# Side-chain swaps in a minibinder against a sliding clamp

The starting design is a 63-residue helical minibinder that sits against a sliding clamp, the target, using its third and fourth helices and the loop between them.

Target sequence: MQLNVKTINVLKNFSTINPSIVLKPGNVVTTISPNKTIMAKATIPDEFGGLYGIYALNRFISALSLFENPSIDFGKESARISSENRSVVYHYSDPSVIMVPPDREIKLPTVDVEFKLTERNLQMVMKALGVLSLPEIAVVGDGETVSLQAIDSKAGSADTYSIEVGHTDKAFRAIFRAENMKMMGGDYTVKLSSKGISQFIGQEAEYWIAIEATSTW

Starting binder: MLRELLEEYFDSLEENFDEAYDFFKKNGLLSNFFQAIVEANDFDAEDVVKFGKDIIEELEERQ

Backbone model:
């Protein structure tokens, strides 16, 4: 089979969440961070025929990049990646040594806030995090607007960045660690639960991300 | 031997949701994220133990 570029991009993104992945029969890929702060799910245009433990996901992706448009033959114990007269063999790991998400649909216990986040606004706040070396993003409701802020909640005085992204009649402050903001580029519907979990629903993938206990509702 | 005792204990926790949940809570292993997932998704004792063992394993690898 030849993997669609969308599938490769999903695997690249998921490799930033967990260095390993288990590929399952079908067209859905999932992952979970080892410290259990992010889960991700994507429906891809390719369909896998079996269960494959990919312990070194970056190495697998790098092997694909040796070729412009490789064919992959998923065998029983290894995948053969080839183009013309060239090939690479990648050996699977036992899936049981790879941390995987729960095998079920993940529901939020509550949905206290919902708003839409454009790719542009997400990119702008993520850039501000880098430029200002800030460790956190906050989603803040002041009773009229929802804003997305780059902050440092541990500093008594710090530079901040803020952008208005929507409307709310609620007052709240949902704090995320910047290191957990691993979602792909794109537009998202964002759902926040005061129980400490969020969901970012995009066209390419969806993510569940931990909300910090220092949040106020 | 110690490893075998821990595995036997974890096996026993898989039969009692309240004991499993309380074990991870008392040991500071129940983040709000974990609690939210358990609360909304009909986890049983086996699910709680599996999820908690993964967290313990991650913490051990950091040391």
């Amino acid at each position: 089979m030849q993997l669609n570029v969308k599938t490769i991009n999903v695997l690249k993104n998921f490799s930033t969440i967990n260095p390993s992945i288990v590929l399952k029969p079908g067209n859905v890929v999932t992952t979970i961070s080892p410290n259990k702060t992010i889960m991700a799910k994507a429906t891809i245009p390719d369909e896998f025929g079996g269960l494959y433990g990919i312990y070194a996901l970056n190495r697998f992706i790098s092997a694909l990049s040796l070729f412009e448009n490789p064919s992959i033959d998923f065998g029983k114990e290894s995948a053969r990646i080839s183009s013309e007269n060239r090939s690479v063999v990648y050996h699977y790991s036992d899936p049981s040594v790879i941390m995987v998400p729960p095998d079920r649909e993940i529901k939020l216990p509550t949905v206290d806030v919902e708003f839409k986040l454009t790719e542009r606004n997400l990119q702008m706040v993520m850039k501000a995090l880098g430029v200002l070396s800030l460790p956190e993003i906050a989603v803040v409701g002041d009773g009229e607007t929802v804003s997305l802020q780059a902050i440092d909640s541990k500093a008594g005085s710090a530079d901040t960045y803020s952008i208005e992204v929507g409307h709310t009649d609620k007052a709240f402050r949902a704090i995320f660690r910047a290191e957990n903001m691993k979602m792909m580029g794109g537009d998202y519907t964002v759902k926040l639960s005061s129980k400490g979990i969020s969901q970012f629903i995009g066209q390419e993938a969806e993510y569940w991300i931990a909300i910090e206990a220092t949040s106020t509702w | 031997m110690l490893r075998e005792l821990l595995e036997e204990y974890f096996d026993s926790l898989e039969e009692n949701f309240d004991e499993a949940y309380d074990f991870f809570k008392k040991n500071g292993l129940l983040s709000n994220f974990f609690q939210a997932i358990v609360e909304a998704n009909d986890f049983d004792a086996e699910d709680v133990v599996k999820f908690g063992k993964d967290i313990i394993e991650e913490l051990e690898e950091r040391q």

Helix 3 lays Phe33, Ala36 and Ile37 against the clamp's Ile197 and its neighbors. The loop follows the clamp from Pro102 to Lys107, and helix 4 covers the clamp's Pro34, Asn35, Lys36 and Met99.

All structures, and all verdicts on binding, are computed rather than measured. Each design is compared with the baseline, the best one so far. Swaps are always in the binder.

## Asparagine in place of Glu39

Glu39, on helix 3, grazes the clamp's Pro109 and Lys195. When asparagine is modeled here, the complex is destabilized, and no reliable pose emerges. Losing a negative charge near that lysine may matter, and asparagine also favors helices less than glutamate does.

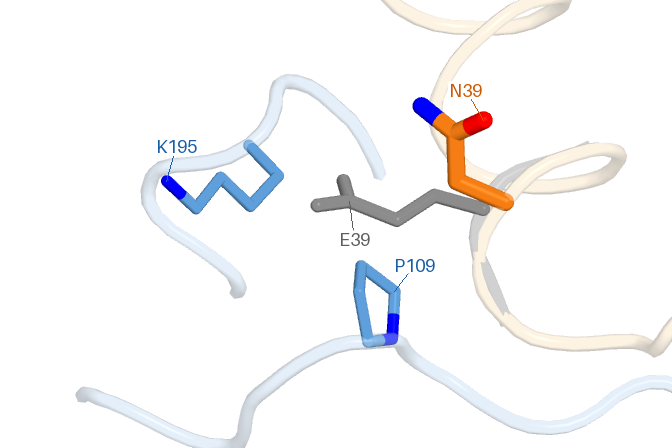
Asparagine in place of Glu39 near the clamp's Pro109 and Lys195, with the old side chain gray, the new one orange and target residues blue. Dashes in these pictures mark polar contacts in a single prediction; a bond that most other predictions lack is treated as absent in the text.

## Isoleucine in place of Asn32, leucine in place of Asn41, alanine in place of Phe51, asparagine in place of Glu57

Asn41, in the loop, hydrogen-bonds to the backbone of the clamp's Lys107, and Phe51 rests on the clamp's Ile32 and Lys36. The other two make only glancing contact. Compared with the baseline, these swaps produce much looser predicted binding, with no dependable pose. Leucine cannot make the side-chain hydrogen bond and alanine gives up bulk, but neither can be singled out.

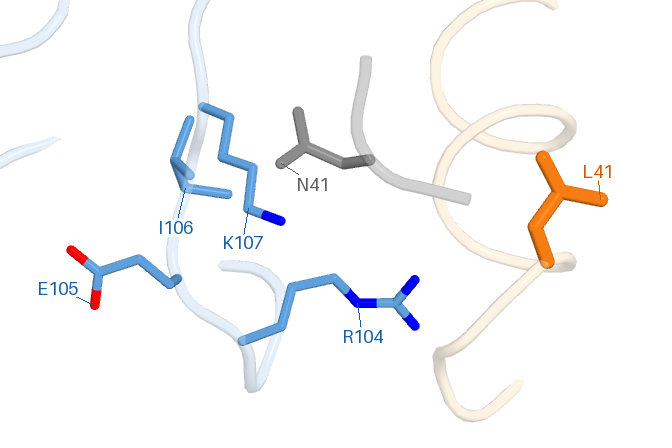
Leucine in place of Asn41, overlaid on the earlier pose beside clamp residues Arg104 to Lys107.

## Leucine in place of Ala36

Ala36, on helix 3, nestles against the clamp's Pro109, Lys195 and Ile197. If leucine goes in, binding is expected to fall sharply. The model cannot place the binder with confidence, probably because the helix lies too close for a larger side chain.

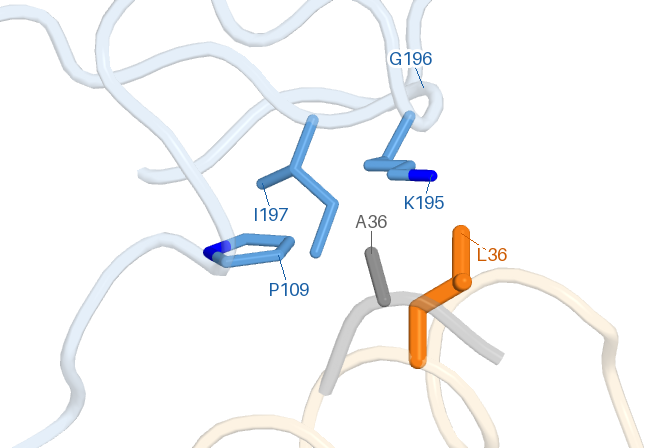
Leucine in place of Ala36, with the clamp's Pro109, Lys195 and Ile197.

## Tyrosine in place of Glu58

Glu58, on helix 4, lies against the clamp's Pro34 and Asn35. The prediction for tyrosine on this target: probable improvement. It touches the same residues, but an aromatic face likely suits the proline ring better than a carboxylate does. This design becomes the baseline.

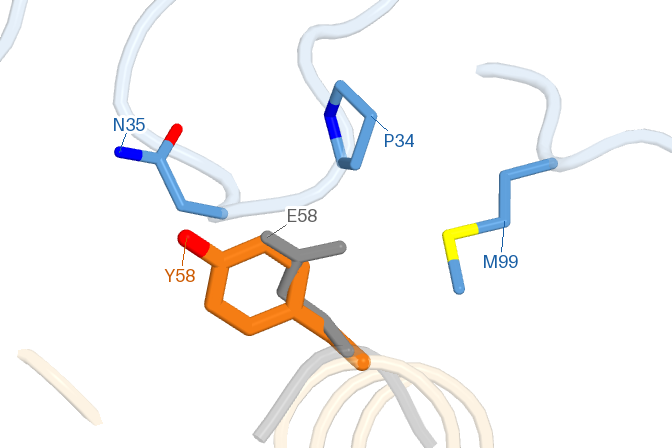
Tyrosine in place of Glu58, with the clamp's Pro34, Asn35 and Met99.

## Tryptophan in place of Glu39

In this baseline, Glu39 leans on the clamp's Pro109. When tryptophan is modeled, the complex is strongly destabilized and its pose becomes uncertain. Like asparagine, tryptophan removes the charge, and its bulk may add crowding.

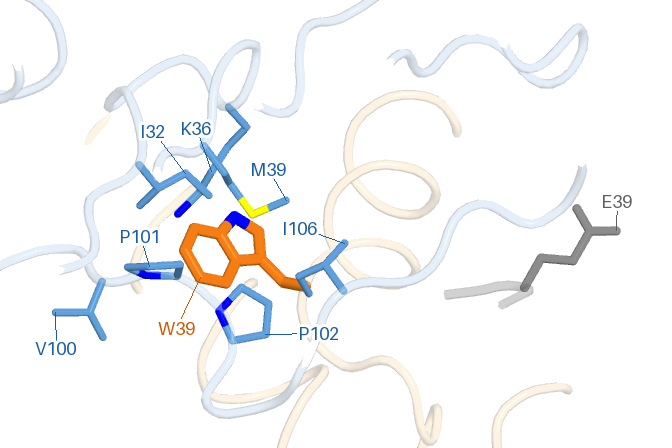
Tryptophan in place of Glu39, overlaid on the earlier pose, with clamp residues including Lys36, Met39 and Pro102.

## Glutamine in place of Ser31

Ser31, just before helix 3, brushes the clamp's Lys36. Against the baseline, glutamine produces far looser predicted binding and no trustworthy pose. So light a contact doesn't explain this, though the turn may need a small residue.

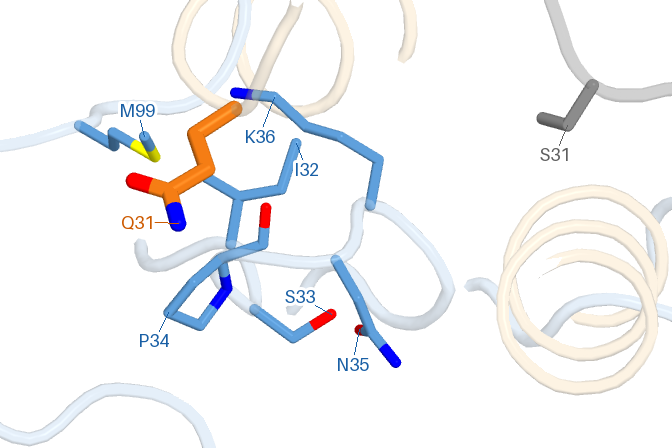
Glutamine in place of Ser31, overlaid on the earlier pose near the clamp's Pro34, Asn35 and Lys36.

## Lysine in place of Phe43

Phe43, in the loop, sits against the clamp's Pro102 and Arg104. If lysine is substituted, predicted binding drops steeply, and no convincing pose remains. The likely cost is trading a nonpolar ring for a positive charge beside an arginine.

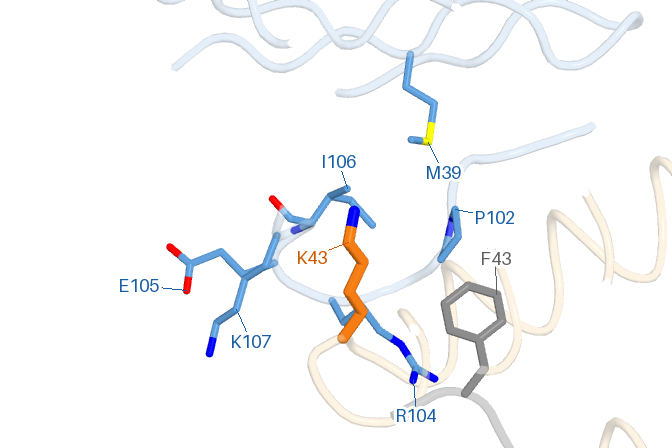
Lysine in place of Phe43, overlaid on the earlier pose near the clamp's Pro102, Arg104 and Ile106.

## Aspartate in place of Asn41

Asn41 touches the clamp's Ile106 and Lys107, bonding to the backbone of Lys107 and, through its own backbone, to Arg104. The prediction for aspartate: probable severe impairment, with the pose unresolved. Aspartate has nearly the same shape but cannot donate a side-chain hydrogen bond, which suggests the amide matters.

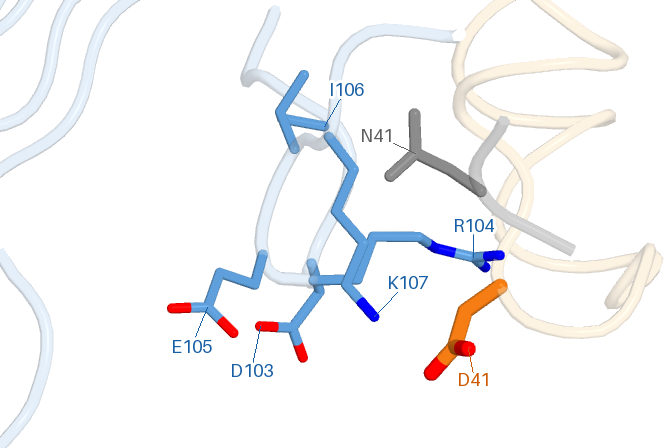
Aspartate in place of Asn41, overlaid on the earlier pose beside clamp residues Asp103 to Lys107.

## Leucine in place of Tyr58

Tyr58 covers the clamp's Pro34 and Asn35. When leucine is modeled, the complex is destabilized. Leucine reaches both residues, while the binder's Phe51 picks up the clamp's Pro102 and its Glu57 leaves the clamp's Met99. Being nonpolar seems insufficient here; the flat ring probably counts.

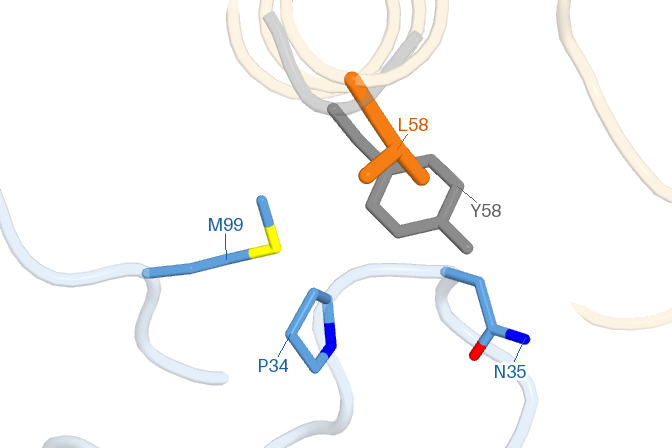
Leucine in place of Tyr58, with the clamp's Pro34, Asn35 and Met99.

## Methionine in place of Ile37

Ile37, on helix 3, meets the clamp's Met39, Ile106 and Ile197. Compared with the baseline, methionine produces tighter predicted binding. It keeps those partners and adds the clamp's Pro102, which the binder's Phe51 also reaches, although its Phe33 and Phe43 shed some contacts. A longer, flexible chain plausibly fits this greasy patch better. This design is the new baseline.

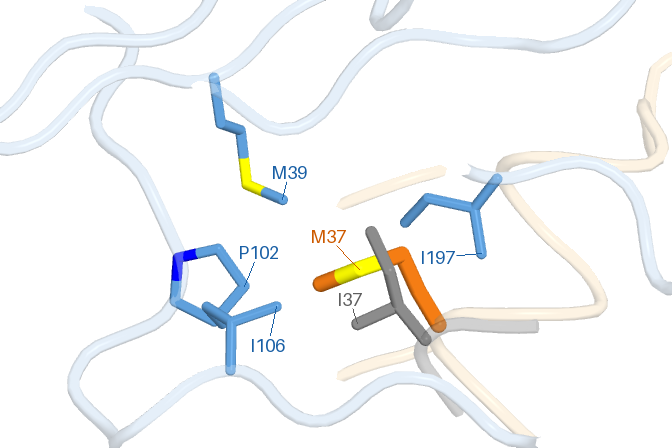
Methionine in place of Ile37, with the clamp's Met39, Pro102, Ile106 and Ile197.

## Methionine in place of Phe33

Phe33, on helix 3, contacts the clamp's Lys36, Thr37, Met39, Ile197, Ile209 and Ala210. If methionine replaces it, binding is expected to stay about flat. Methionine loses the clamp's Lys36 and Met39, but the binder's Phe43 gains Arg104 and Ile106 on the clamp, among other shifts. The site apparently accepts nonpolar bulk without a ring. The baseline keeps Phe33.

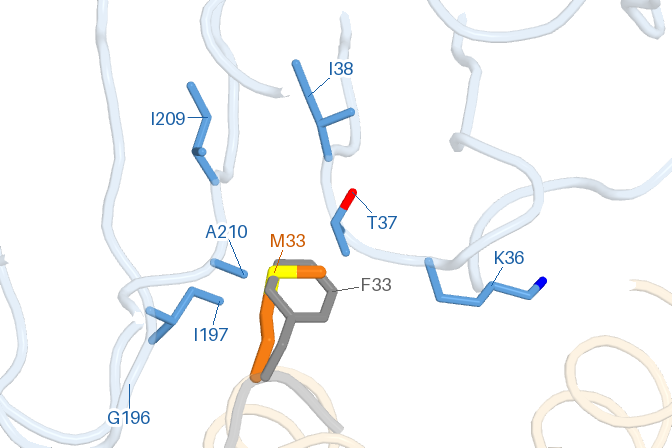
Methionine in place of Phe33, with clamp residues including Thr37, Ile197, Ile209 and Ala210.

## Leucine in place of Lys50

Lys50, on helix 4, only skims the clamp's Val100. The prediction for leucine: probable major impairment. Leucine finds no lasting partner, and the binder's Met37 loses the clamp's Ile197. These small changes don't account for so large a drop.

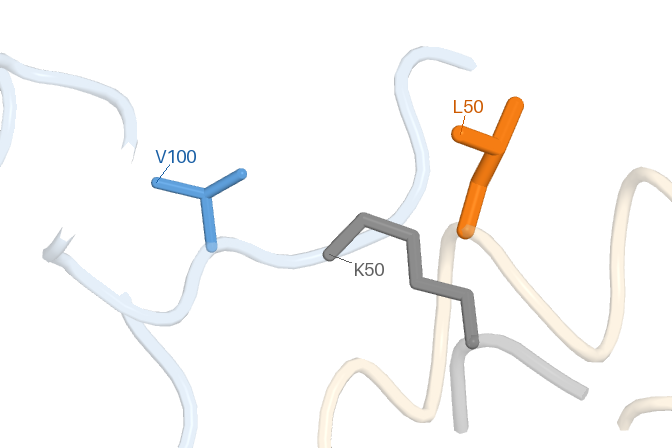
Leucine in place of Lys50, with the clamp's Val100.

## Histidine in place of Asn41

Asn41 still rests on the clamp's Ile106 and bonds to its Arg104 and Lys107. When histidine is modeled, the complex is greatly destabilized, without a credible pose. Histidine can donate a hydrogen bond, so asparagine's size and geometry probably matter too.

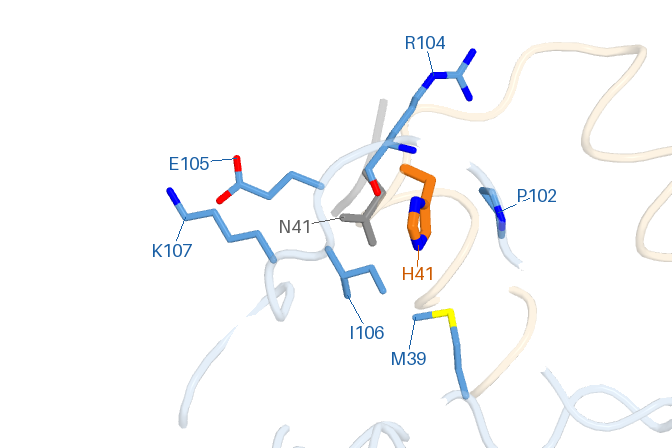
Histidine in place of Asn41, with clamp residues including Arg104, Ile106 and Lys107.

## Glutamate in place of Tyr58

This swap returns the original residue to the spot over the clamp's Pro34 and Asn35. Against the baseline, it produces looser predicted binding. Both contacts persist, and the binder's Phe43 regains the clamp's Arg104, so the ring's fit again looks like the difference.

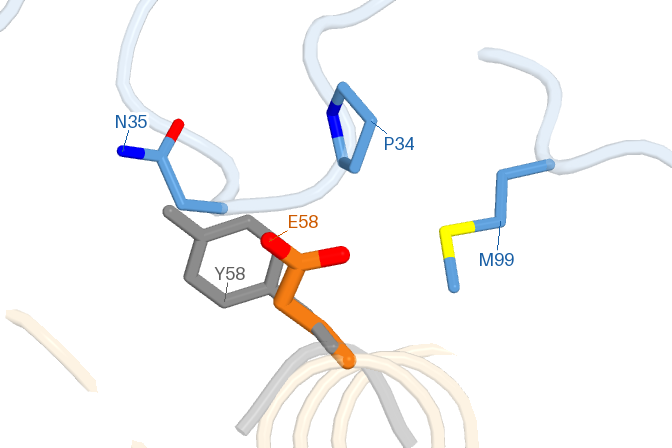
Glutamate in place of Tyr58, with the clamp's Pro34, Asn35 and Met99.

## Tyrosine in place of Ala36

Ala36 remains tucked against the clamp's Pro109, Lys195 and Ile197. If tyrosine is introduced, predicted binding plunges, and the binder has no well-defined placement. As with leucine, lack of room is the likely cause.

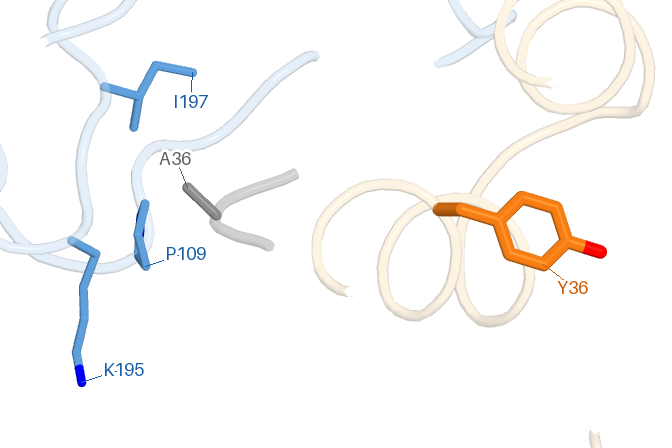
Tyrosine in place of Ala36, overlaid on the earlier pose with the clamp's Pro109, Lys195 and Ile197.

## Asparagine in place of Glu39, arginine in place of Phe43, glutamate in place of Asp47, leucine in place of Asp54

On helix 4, Asp47 and Asp54 form salt bridges with the clamp's Arg104 and Lys36, respectively. Phe43 touches the clamp's Pro102, and Glu39 grazes its Pro109 and Lys195. The prediction for the set: probable severe impairment, with no reliable pose. Removing two acids and adding a base likely suits this lysine- and arginine-rich surface poorly, though the individual effects can't be separated.

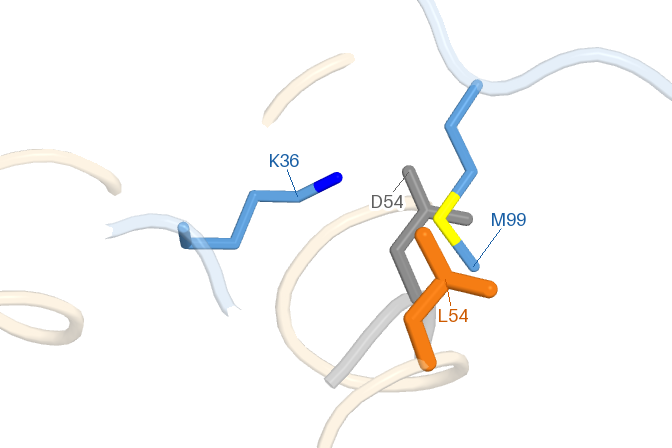
Leucine in place of Asp54, overlaid on the earlier pose with the clamp's Lys36 and Met99.

## Histidine in place of Asn32, methionine in place of Phe33, Phe51 and Glu57

Asn32 lightly touches the clamp's Lys195, Gly196 and Ala213, and Phe33 occupies the patch around its Ile197. Phe51 meets the clamp's Ile32, Lys36 and Pro102, and Glu57 its Met99. When these swaps are modeled together, the complex is stabilized, making this the baseline.

His32 stays peripheral. Met33 trades the clamp's Lys36 and Met39 for Ile38 and Trp208, Met51 keeps only the clamp's Lys36, and Met57 lies on its Met99. The binder's Ser31 gains a hydrogen bond to the backbone of the clamp's Lys36, while the binder's Met37 loses the clamp's Met39 and Pro102. Flexible side chains may let the helices resettle, but no single swap earns the credit, and Met33 alone was neutral.

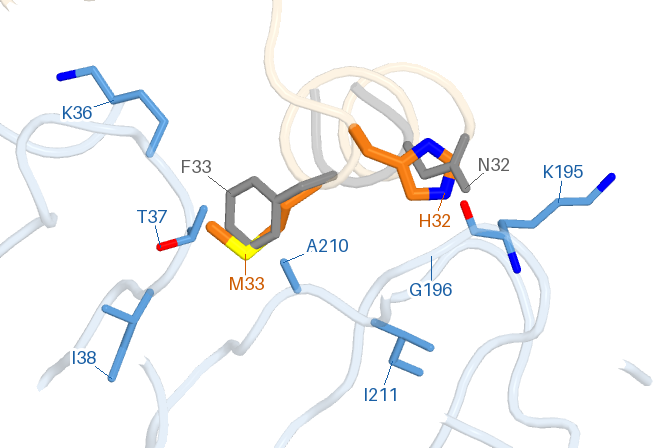
Methionine in place of Phe33 and histidine in place of Asn32, with clamp residues including Thr37, Ile38, Lys195 and Ala210.

## Isoleucine in place of Asp54

Asp54 lies against the clamp's Lys36 and Met99, forming a salt bridge with the lysine. Compared with the baseline, isoleucine produces much looser predicted binding and an undetermined pose. Losing the charge pair is the likeliest reason, consistent with the earlier design carrying leucine here.

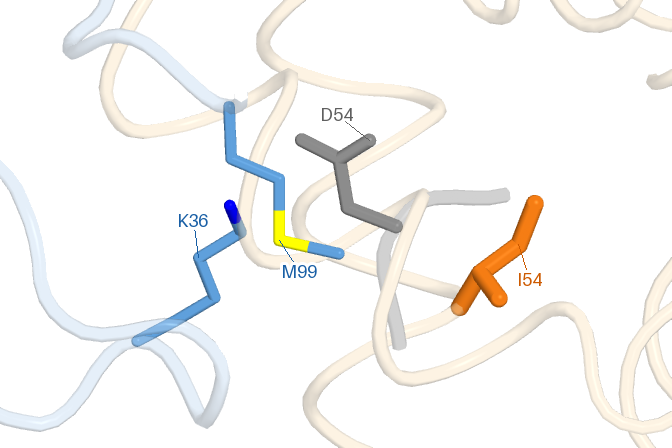
Isoleucine in place of Asp54, overlaid on the earlier pose with the clamp's Lys36 and Met99.

## The resulting design

The best design carries His32, Met33, Met37, Met51, Met57 and Tyr58. It is predicted to bind far better than the start, with a confidently modeled interface.

Final binder: MLRELLEEYFDSLEENFDEAYDFFKKNGLLSHMFQAMVEANDFDAEDVVKMGKDIIMYLEERQ

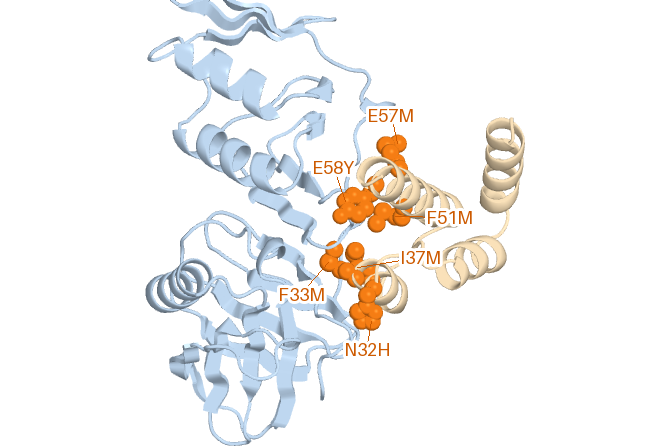
The whole final complex, with the target pale blue, the binder pale orange and side chains that differ from the start as orange spheres.

## What this target wants

The predictions favor nonpolar side chains at binder positions 33 and 37, against the clamp's Ile197 and its neighbors. Phenylalanine or methionine serves at 33, and methionine beats isoleucine at 37. Position 36 should stay small. At 58, tyrosine suits the clamp's Pro34 and Asn35 better than leucine or glutamate.

They also favor keeping the binder's Asn41 and Ser31, which hydrogen-bond to the clamp's backbone, and its Phe43 over the clamp's Pro102. In the final model, acids pair with the clamp's positive charges: Asp54 with Lys36, Glu39 with Lys195, and Asp44 and Asp47 with Arg104. His32, Met51 and Met57 are supported only as part of a group.

The computed results argue against bulk at binder position 36, positive charge at 43, and removing the acid at 39 or 54. They also warn against treating a light contact as free to change, since swaps at the binder's Ser31 and Lys50 both carry large predicted losses.